# Design review: a minibinder against a CDGSH-type iron-binding zinc finger protein from Legionella

The target is the iron-binding zinc finger CDGSH type domain-containing protein from Legionella, possibly one domain of it.

Target sequence: MKKNNSYPNYFPIAYEVEAGKAYRWCGCGKSKQQPLCDREDCGELCKVYRALVTETVLFCACKKTKEPPFCDGSHSELLLKKK

Starting binder, a 75-residue minibinder: SAARRAYARMISREELIRRLVLYGEIIEKQREFIEMYRRAGATEKAEVVTRNYERTRRAYDMVAEMLLEVLEEEQ

Structure prediction before any mutation:
Amino acid sequence: MKKNNSYPNYFPIAYEVEAGKAYRWCGCGKSKQQPLCDREDCGELCKVYRALVTETVLFCACKKTKEPPFCDGSHSELLLKKK
Amino acid sequence: SAARRAYARMISREELIRRLVLYGEIIEKQREFIEMYRRAGATEKAEVVTRNYERTRRAYDMVAEMLLEVLEEEQ
């Protein structure tokens, strides 16, 4: 079974977003600057979040979320495989 | 802040509760992994999870504060 997540333990990444700024979430898993996209070849897998308030959000790191770009708990099954 | 209160209203009580449950589960697992990594001598991995845990705690506190504001307004 492949371990293709760039964040070694699949936990969502808590990230402070600033009101008025846009953040392009990496949905393809290939960015070297997770959780944010650093490439143009992800297509629709990259999702833009425009922050209305300054807050800390949890971006999906396992890339299995059904609510992109945010964590929905999907990472839990993958955590069982990491030691 | 007034902007955060308006944002909390837009999210809804149900979504704020869902976030608290989710974030709490993540926090508990993060604590387990930090302890596991420290016992194994994997100091760098423990540090990575610890930093994320501290930020996740802040996210939890913000959602809890927003939920309280929504509940107070519903009285």

The structures and effects described here are all computed, not measured: plausible predictions from a structural model that no experiment has checked.

## Round 1: positions 4, 49 and 59

Introducing threonine in place of Arg4, alanine in place of Val49 and leucine in place of Ala59 into the binder sharply lowered its predicted affinity for the target. The running best stayed the starting design. There, Arg4 on helix 1 only brushed target Val53 and Thr54, while on helix 3 Val49 lay against target Phe11 and Ala59 against target Thr56. The trio gave no reliable placement, so its new contacts can't be read. Leucine's extra bulk at 59 may have crowded the site, but the swaps weren't separated.

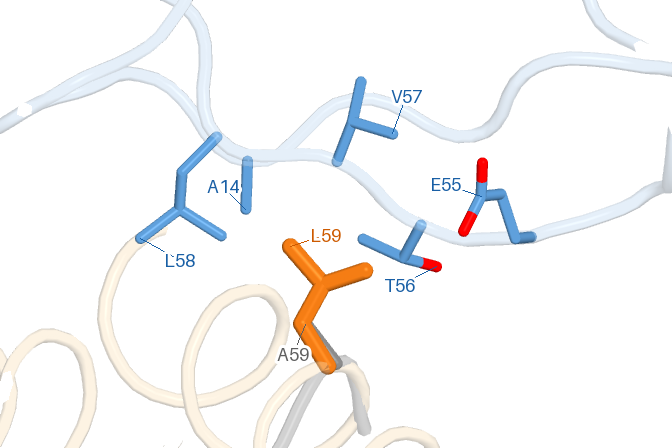
Leucine in place of Ala59, laid onto the earlier design's pose near target Thr56 and Leu58, with the old side chain gray, the new one orange and the target's residues blue. Only one of the repeated predictions is pictured each time, with dashes for its possible hydrogen bonds; the text follows the consensus of the predictions, so the two can differ.

## Round 2: positions 4, 55 and 59

What histidine in place of Arg4, lysine in place of Arg55 and valine in place of Ala59 did, basically, was reduce predicted binding, so the starting design remained the running best. His4 made only slight contact with target Thr54 and Glu55. On helix 3, Lys55 rested on target Ala14, where arginine had made only marginal contact, and Val59 still met target Thr56. Binder Met62 lost its contact with target Glu55. These modest shifts don't clearly explain the result.

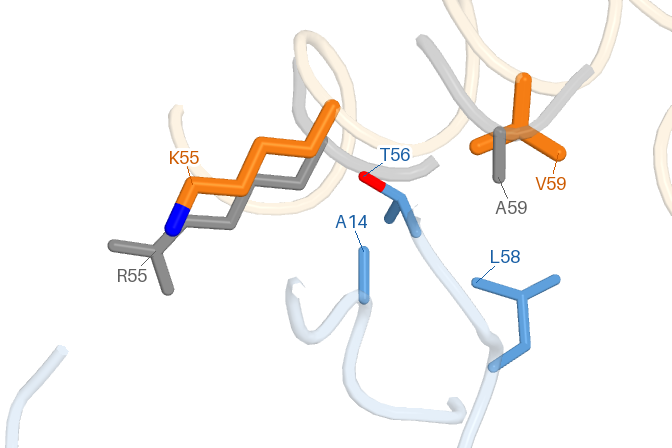
Valine in place of Ala59 and lysine in place of Arg55, near target Ala14, Thr56 and Leu58.

## Round 3: positions 22, 29 and 52

The model said phenylalanine in place of Leu22, glutamate in place of Lys29 and glutamine in place of Asn52 greatly weakened the interface with the target. None was kept. Leu22 and Lys29, on helix 2, had rested on target Cys71 and Asp72 and on target Phe11, respectively. Asn52, on helix 3, had hydrogen-bonded to the backbone of target Pro12 and Ala14. The binder now sat differently: Phe22 met Ala14, Glu29 had no lasting contact, and Gln52 lay against target Glu55, Val57 and Phe70. Losing asparagine's hydrogen bonds probably hurt, though the changed pose blurs each swap's share.

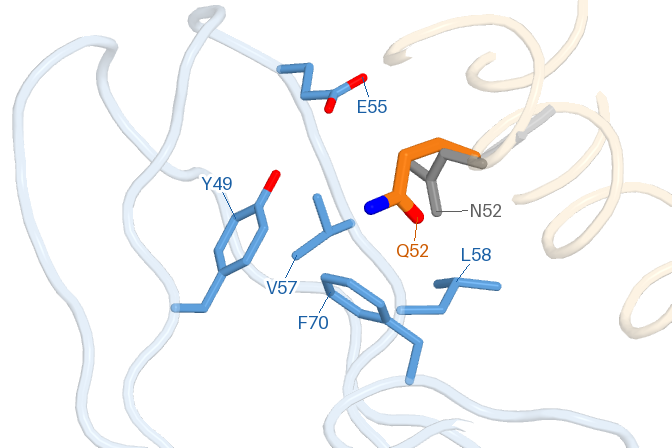
Glutamine in place of Asn52, with the old binder laid onto the new pose, near target Glu55, Val57 and Phe70.

## Round 4: positions 29, 52 and 59

Once phenylalanine in place of Lys29, tyrosine in place of Asn52 and threonine in place of Ala59 were introduced, the binder became a much weaker binder by prediction. The starting design stayed in front. The swaps replaced a lysine resting on target Phe11, an asparagine hydrogen-bonded to the loop backbone at target Pro12 and Ala14, and a small alanine against target Thr56. No trustworthy pose emerged to show what the new side chains did. Tyrosine's bulk may have been a poor fit where asparagine had sat, but that is only an inference.

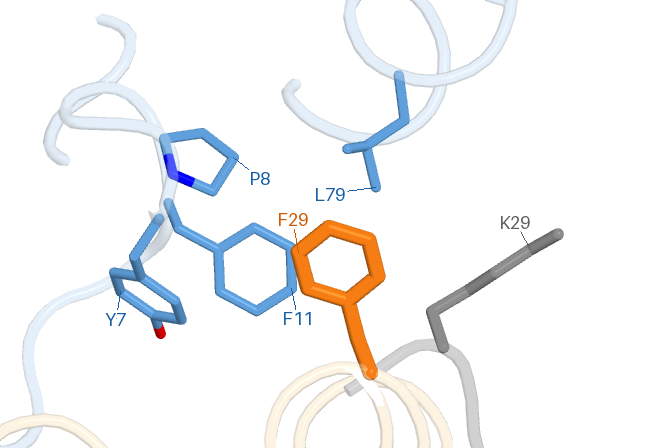
Phenylalanine in place of Lys29, near target Pro8, Phe11 and Leu79.

## Round 5: positions 30, 36 and 48

Introducing tyrosine in place of Gln30, lysine in place of Met36 and methionine in place of Val48 into the binder strongly lowered its predicted affinity for the target. The running best was unchanged. Gln30 on helix 2 had covered target Phe11, and Val48 on helix 3 had touched target Tyr7. Met36, also on helix 2, had been at the margin, near target Lys83. Lysine there would place like charges near each other, a possible penalty. With the new placement uncertain, the contacts can't settle the cause.

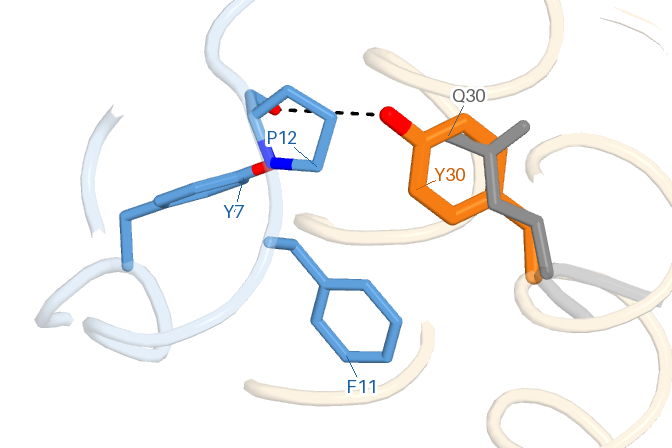
Tyrosine in place of Gln30, near target Tyr7, Phe11 and Pro12.

## Round 6: positions 19, 22 and 29

What tyrosine in place of Arg19, lysine in place of Leu22 and tyrosine in place of Lys29 did, basically, was greatly reduce predicted binding; all three were dropped. These helix 2 swaps came with a different pose. Tyr19 reached target Phe11, where Arg19 had made no steady contact, but Tyr29 lost its predecessor's hold on that residue. Lys22 barely met target Ala14, whereas Leu22 had lain against target Cys71 and Asp72. Trading a nonpolar side chain for a charged one at 22 may have cost packing, though the shifted pose clouds the comparison.

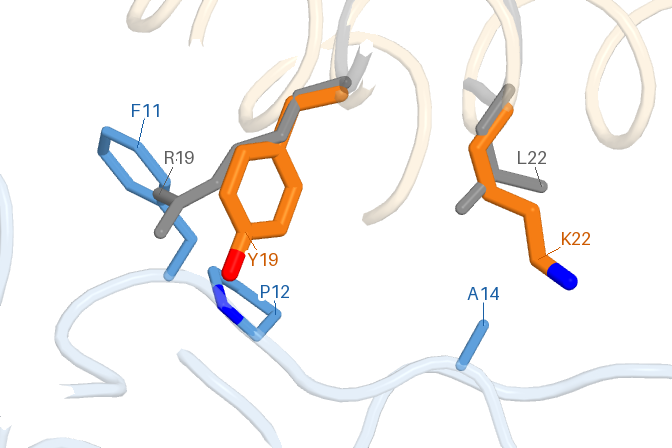
Lysine in place of Leu22 and tyrosine in place of Arg19, with the old binder laid onto the new pose, near target Phe11 and Ala14.

## Round 7: positions 29, 30 and 49

The model said glutamate in place of Lys29, methionine in place of Gln30 and methionine in place of Val49 strengthened the interface with the target. All three were carried forward. On helix 2, Glu29 kept its predecessor's contact with target Phe11, added Leu79, and hydrogen-bonded to target His75 and Ser76. Met30, beside it, and Met49, on helix 3, both still covered Phe11. Binder Ile26 gained target Leu58, while Leu22 let go of Cys71. Glutamate's new polar contacts plausibly helped, but it had failed in other company in round 3, so the gain belongs to the trio.

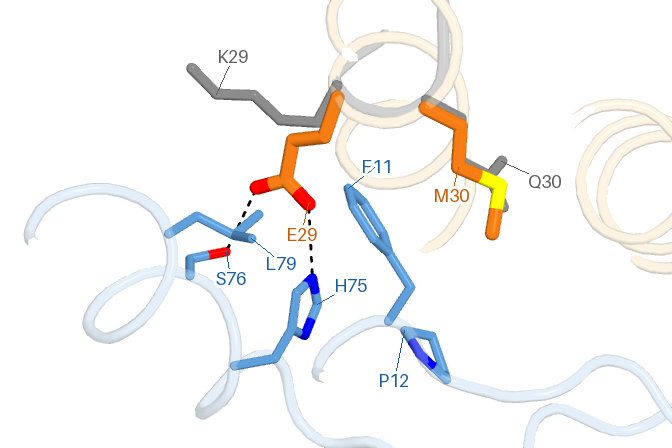
Glutamate in place of Lys29 and methionine in place of Gln30, near target Phe11, His75, Ser76 and Leu79.

## Round 8: positions 33, 55 and 72

Once tyrosine in place of Phe33, methionine in place of Arg55 and leucine in place of Glu72 were introduced, the binder became a tighter binder by prediction, and this version became the running best. Tyr33 on helix 2 kept phenylalanine's contacts with target Phe11 and Leu79 and added a hydrogen bond to the backbone of target Leu80. On helix 3, Met55 covered target Ala14 and Tyr15; position 72 had no steady contact before or after. Tyrosine's pairing of an aromatic ring with a polar group may explain part of the gain, though the swaps weren't tested apart.

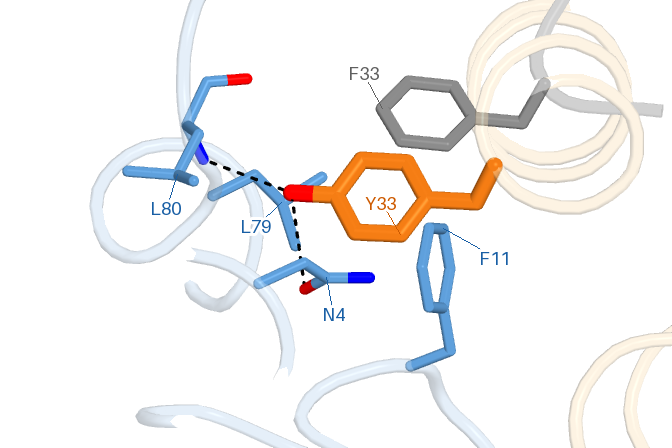
Tyrosine in place of Phe33, near target Phe11, Leu79 and Leu80.

## Round 9: positions 29, 30 and 33

Introducing isoleucine in place of Glu29, valine in place of Met30 and valine in place of Tyr33 into the binder sharply lowered its predicted affinity for the target. The round 8 design stood. Ile29 touched target Phe11 and Leu80 but gave up glutamate's hydrogen bonds to His75 and Ser76. Val30 still met Phe11; Val33 held nothing steadily, losing tyrosine's packing and its hydrogen bond to the Leu80 backbone. The likeliest reason is that short aliphatic side chains couldn't replace these polar and aromatic contacts, even though binder Leu22 and Met55 each gained one.

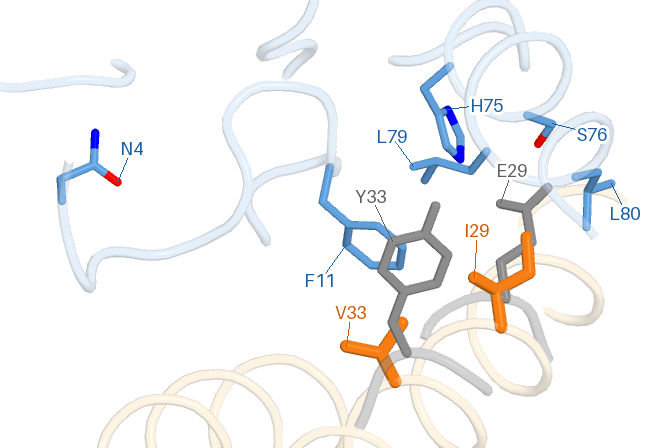
Isoleucine in place of Glu29 and valine in place of Tyr33, near target Phe11, His75, Ser76 and Leu80.

## Round 10: positions 33, 55 and 56

What isoleucine in place of Tyr33, threonine in place of Met55 and valine in place of Thr56 did, basically, was greatly reduce predicted binding. None was carried on. Ile33 kept target Phe11 but lost Leu79 and the hydrogen bond to Leu80's backbone. On helix 3, Thr55 and Val56 made only light contact, where Met55 had covered target Ala14 and Tyr15 and Thr56 had met target Leu58. Binder Asn52 also lost its hydrogen bond at Ala14. Less nonpolar reach at 55 may have contributed alongside the loss at 33.

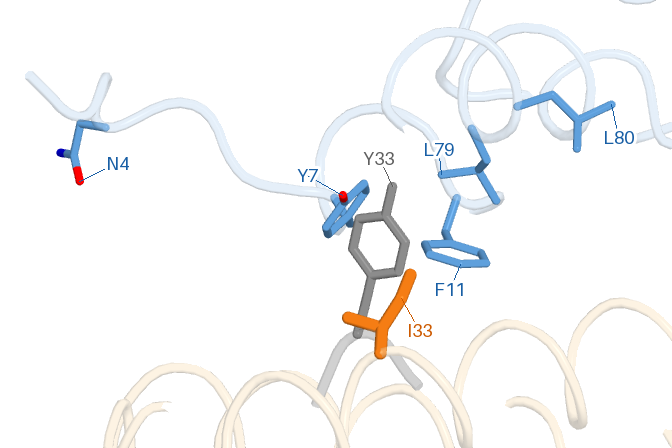
Isoleucine in place of Tyr33, near target Phe11, Leu79 and Leu80.

## Round 11: positions 21, 48 and 51

The model said arginine in place of Val21, alanine in place of Val48 and glutamate in place of Arg51 left the interface with the target essentially intact. With no gain to keep, the running best stayed put. Position 21 is on helix 2, the other two on helix 3, and none held the target steadily before or after. That probably explains why even a reversal of charge at 51 mattered little. Binder Met36 picked up target Leu80, with no evident benefit.

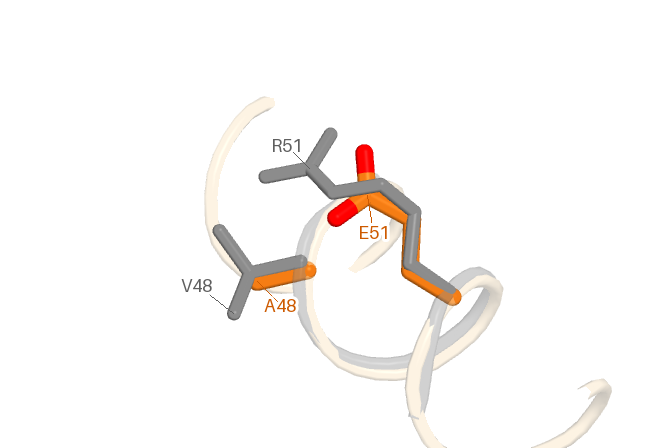
Alanine in place of Val48 and glutamate in place of Arg51, with no target residue close enough to be drawn.

## Round 12: positions 3, 18 and 45

Once tyrosine in place of Ala3, glycine in place of Arg18 and tyrosine in place of Lys45 were introduced, the binder became neither a noticeably tighter nor a weaker binder by prediction. The swaps weren't carried forward. On helix 1, Tyr3 lay against target Leu52 and Val53 and hydrogen-bonded to Leu52's backbone. Gly18 on helix 2 gave up arginine's salt bridge with target Glu67. On helix 3, Tyr45 exchanged lysine's hydrogen bond to target Asn5 for contact with target Tyr7. New contacts at 3 and 45 may have offset the lost salt bridge.

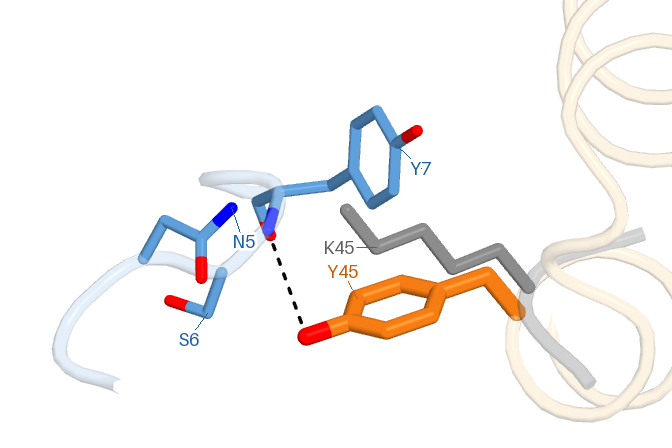
Tyrosine in place of Lys45, near target Asn5, Ser6 and Tyr7.

## Round 13: positions 18, 26 and 45

Introducing aspartate in place of Arg18, leucine in place of Ile26 and glutamine in place of Lys45 into the binder lowered its predicted affinity for the target, leaving the running best as it was. Asp18 lost the salt bridge with target Glu67, and its negative charge was probably unwelcome near that acid. Leu26, on helix 2, kept isoleucine's contacts with target Pro12, Leu58 and His75 and added Cys71. Gln45 only grazed target Ser6, without lysine's hydrogen bond to Asn5.

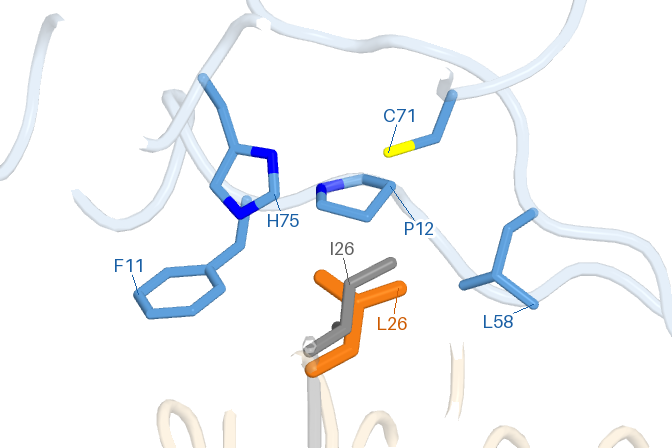
Leucine in place of Ile26, near target Pro12, Leu58, Cys71 and His75.

## Round 14: positions 18, 52 and 59

What methionine in place of Arg18, aspartate in place of Asn52 and serine in place of Ala59 did, basically, was greatly reduce predicted binding. The running best survived. Met18 couldn't form arginine's salt bridge with target Glu67. Asp52 lost both hydrogen bonds to the backbone of target Pro12 and Ala14, probably an important part of the drop. Ser59 kept its contact with target Thr56 and added a hydrogen bond to that residue's backbone, yet the set still fell well short.

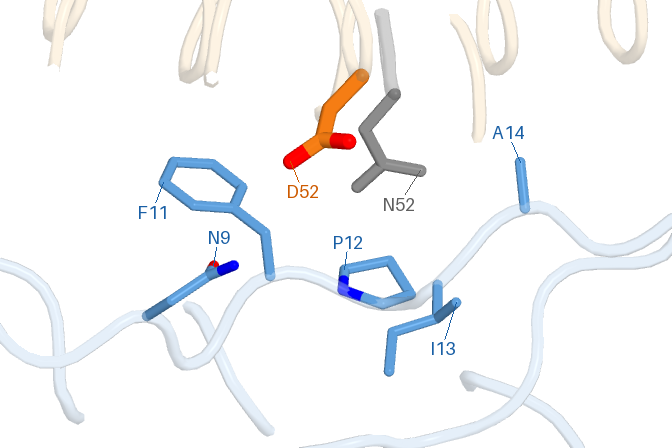
Aspartate in place of Asn52, near target Pro12 and Ala14.

## Round 15: positions 4, 33 and 55

The model said methionine in place of Arg4, isoleucine in place of Tyr33 and glutamine in place of Met55 greatly weakened the interface with the target. All were set aside. In the running best, Arg4 hydrogen-bonded to the backbone of target Thr54; Met4 rested on Val53 instead. Ile33 met target Tyr7 and Phe11 but lost Leu79 and the bond to Leu80's backbone. Gln55 barely touched target Ala14 and Thr56. The lost polar contacts at 4 and 33 plausibly hurt together.

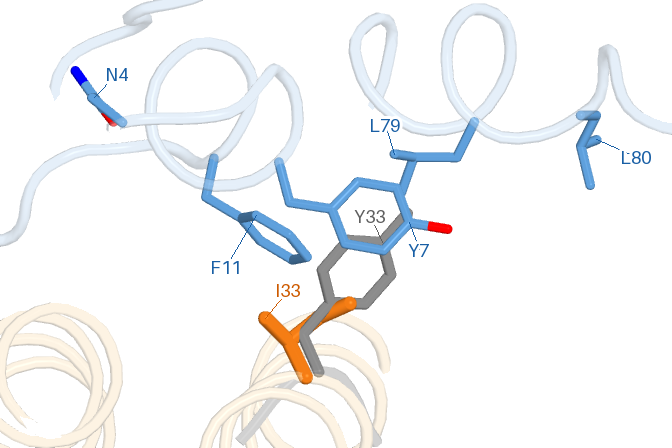
Isoleucine in place of Tyr33, near target Tyr7, Phe11, Leu79 and Leu80.

## Round 16: positions 29, 30 and 52

Once serine in place of Glu29, valine in place of Met30 and isoleucine in place of Asn52 were introduced, the binder became a far weaker binder by prediction, and the running best held. Ser29 and Val30 still touched target Phe11, but the hydrogen bonds from position 29 to His75 and Ser76 were gone. Ile52 only skimmed Phe11 and lost asparagine's bonds to the Pro12 and Ala14 backbone. Nonpolar isoleucine can't replace those polar contacts, a probable contributor. Tyr33's bond to Leu80's backbone disappeared too.

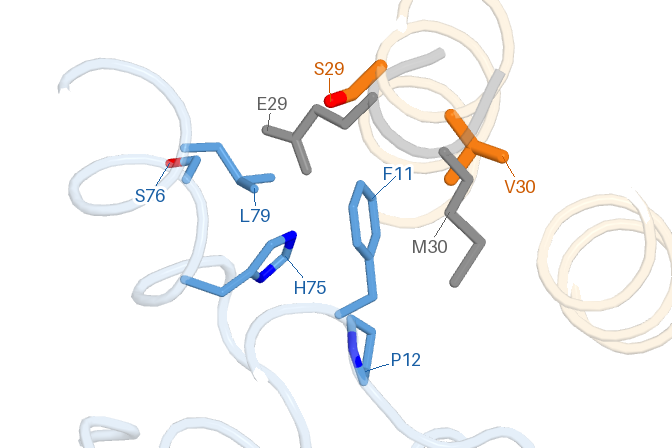
Serine in place of Glu29 and valine in place of Met30, near target Phe11, His75, Ser76 and Leu79.

## Round 17: positions 3, 55 and 59

Introducing valine in place of Ala3, leucine in place of Met55 and lysine in place of Ala59 into the binder lowered its predicted affinity for the target. No swap was retained. Val3 held nothing steadily. Leu55 covered target Ala14 and Glu16 rather than Ala14 and Tyr15. Lys59 formed a salt bridge with target Glu55 and a hydrogen bond to Thr56's backbone, while binder Ile26 lost Leu58. The added polar contacts make the decline hard to explain.

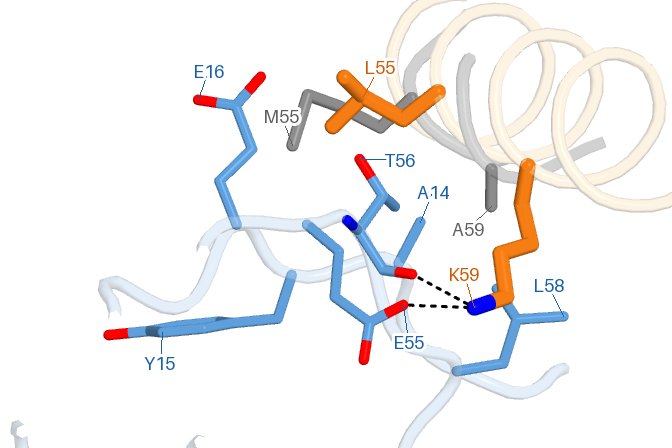
Leucine in place of Met55 and lysine in place of Ala59, near target Ala14, Glu16, Glu55 and Thr56.

## Round 18: positions 22, 26 and 37

What glutamine in place of Leu22, valine in place of Ile26 and methionine in place of Tyr37 did, basically, was greatly reduce predicted binding, so the running best remained. All three lie on helix 2. Gln22 gained target Cys71, including a hydrogen bond to its backbone, and kept Asp72. Val26 lost isoleucine's contact with target His75, perhaps because it is smaller. Position 37 was marginal throughout. Binder Tyr33 also lost Leu79 and its bond to Leu80's backbone, a wider disturbance no single swap can be blamed for.

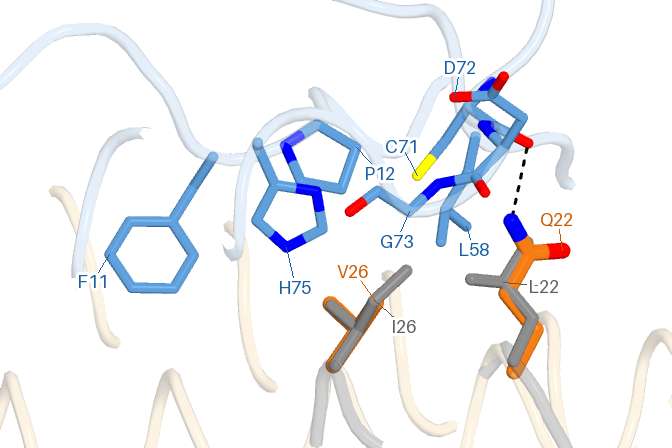
Valine in place of Ile26 and glutamine in place of Leu22, near target Pro12, Leu58, Cys71, Asp72 and His75.

## Round 19: positions 36, 45 and 62

The model said histidine in place of Met36, tyrosine in place of Lys45 and glutamine in place of Met62 left the interface with the target about as strong as before. The running best wasn't replaced. His36 made no steady contact. Tyr45 met target Tyr7 and hydrogen-bonded to Pro8's backbone, in place of lysine's bond to Asn5. Gln62 kept methionine's contact with target Glu55 and added a bond to Thr56's backbone. These gains may have been balanced by binder Ile26 losing Leu58.

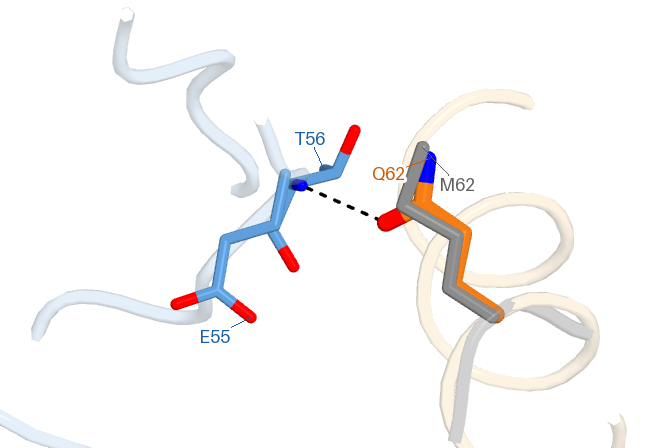
Glutamine in place of Met62, near target Glu55 and Thr56.

## The design that came out ahead

The overall best was the round 8 design, predicted to bind better than the start. It carries Glu29, Met30, Tyr33, Met49, Met55 and Leu72.

Final binder: SAARRAYARMISREELIRRLVLYGEIIEEMREYIEMYRRAGATEKAEVMTRNYEMTRRAYDMVAEMLLEVLLEEQ

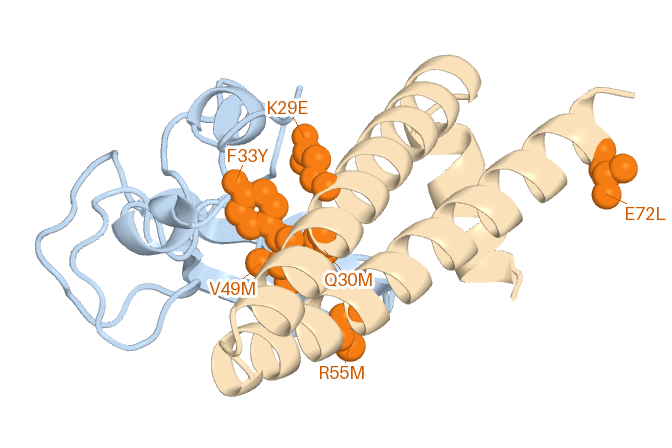
The whole final complex, with the target pale blue, the binder pale orange and the side chains that differ from the start shown as orange spheres.

## What this target wants from a binder

The predictions favor a helix 2 that covers target Phe11 and also satisfies the polar groups around it. Glutamate at 29 suits His75 and Ser76, given the right neighbors; methionine at 30 and 49 offers nonpolar cover. Position 33 favors an aromatic side chain, ideally tyrosine, which also reaches Leu80's backbone. Valine and isoleucine there appeared only in rounds that fell badly.

Keep Asn52: glutamine, tyrosine, aspartate and isoleucine all came with large predicted losses, though never alone. Leu22 and Ile26 also look worth keeping, as does methionine at 55 over the polar or shorter choices tried. Leave Ala59 small; even serine sat in a losing set, and added polar contacts didn't rescue lysine.

The salt bridge from Arg18 to target Glu67 looks helpful but replaceable, since glycine was tolerated alongside new tyrosines at 3 and 45. Avoid aspartate there. Tyrosine at 45 and glutamine at 62 appear acceptable, and positions 21 and 51, away from the target, leave room for change. Because swaps were always grouped, these are leanings, not isolated effects.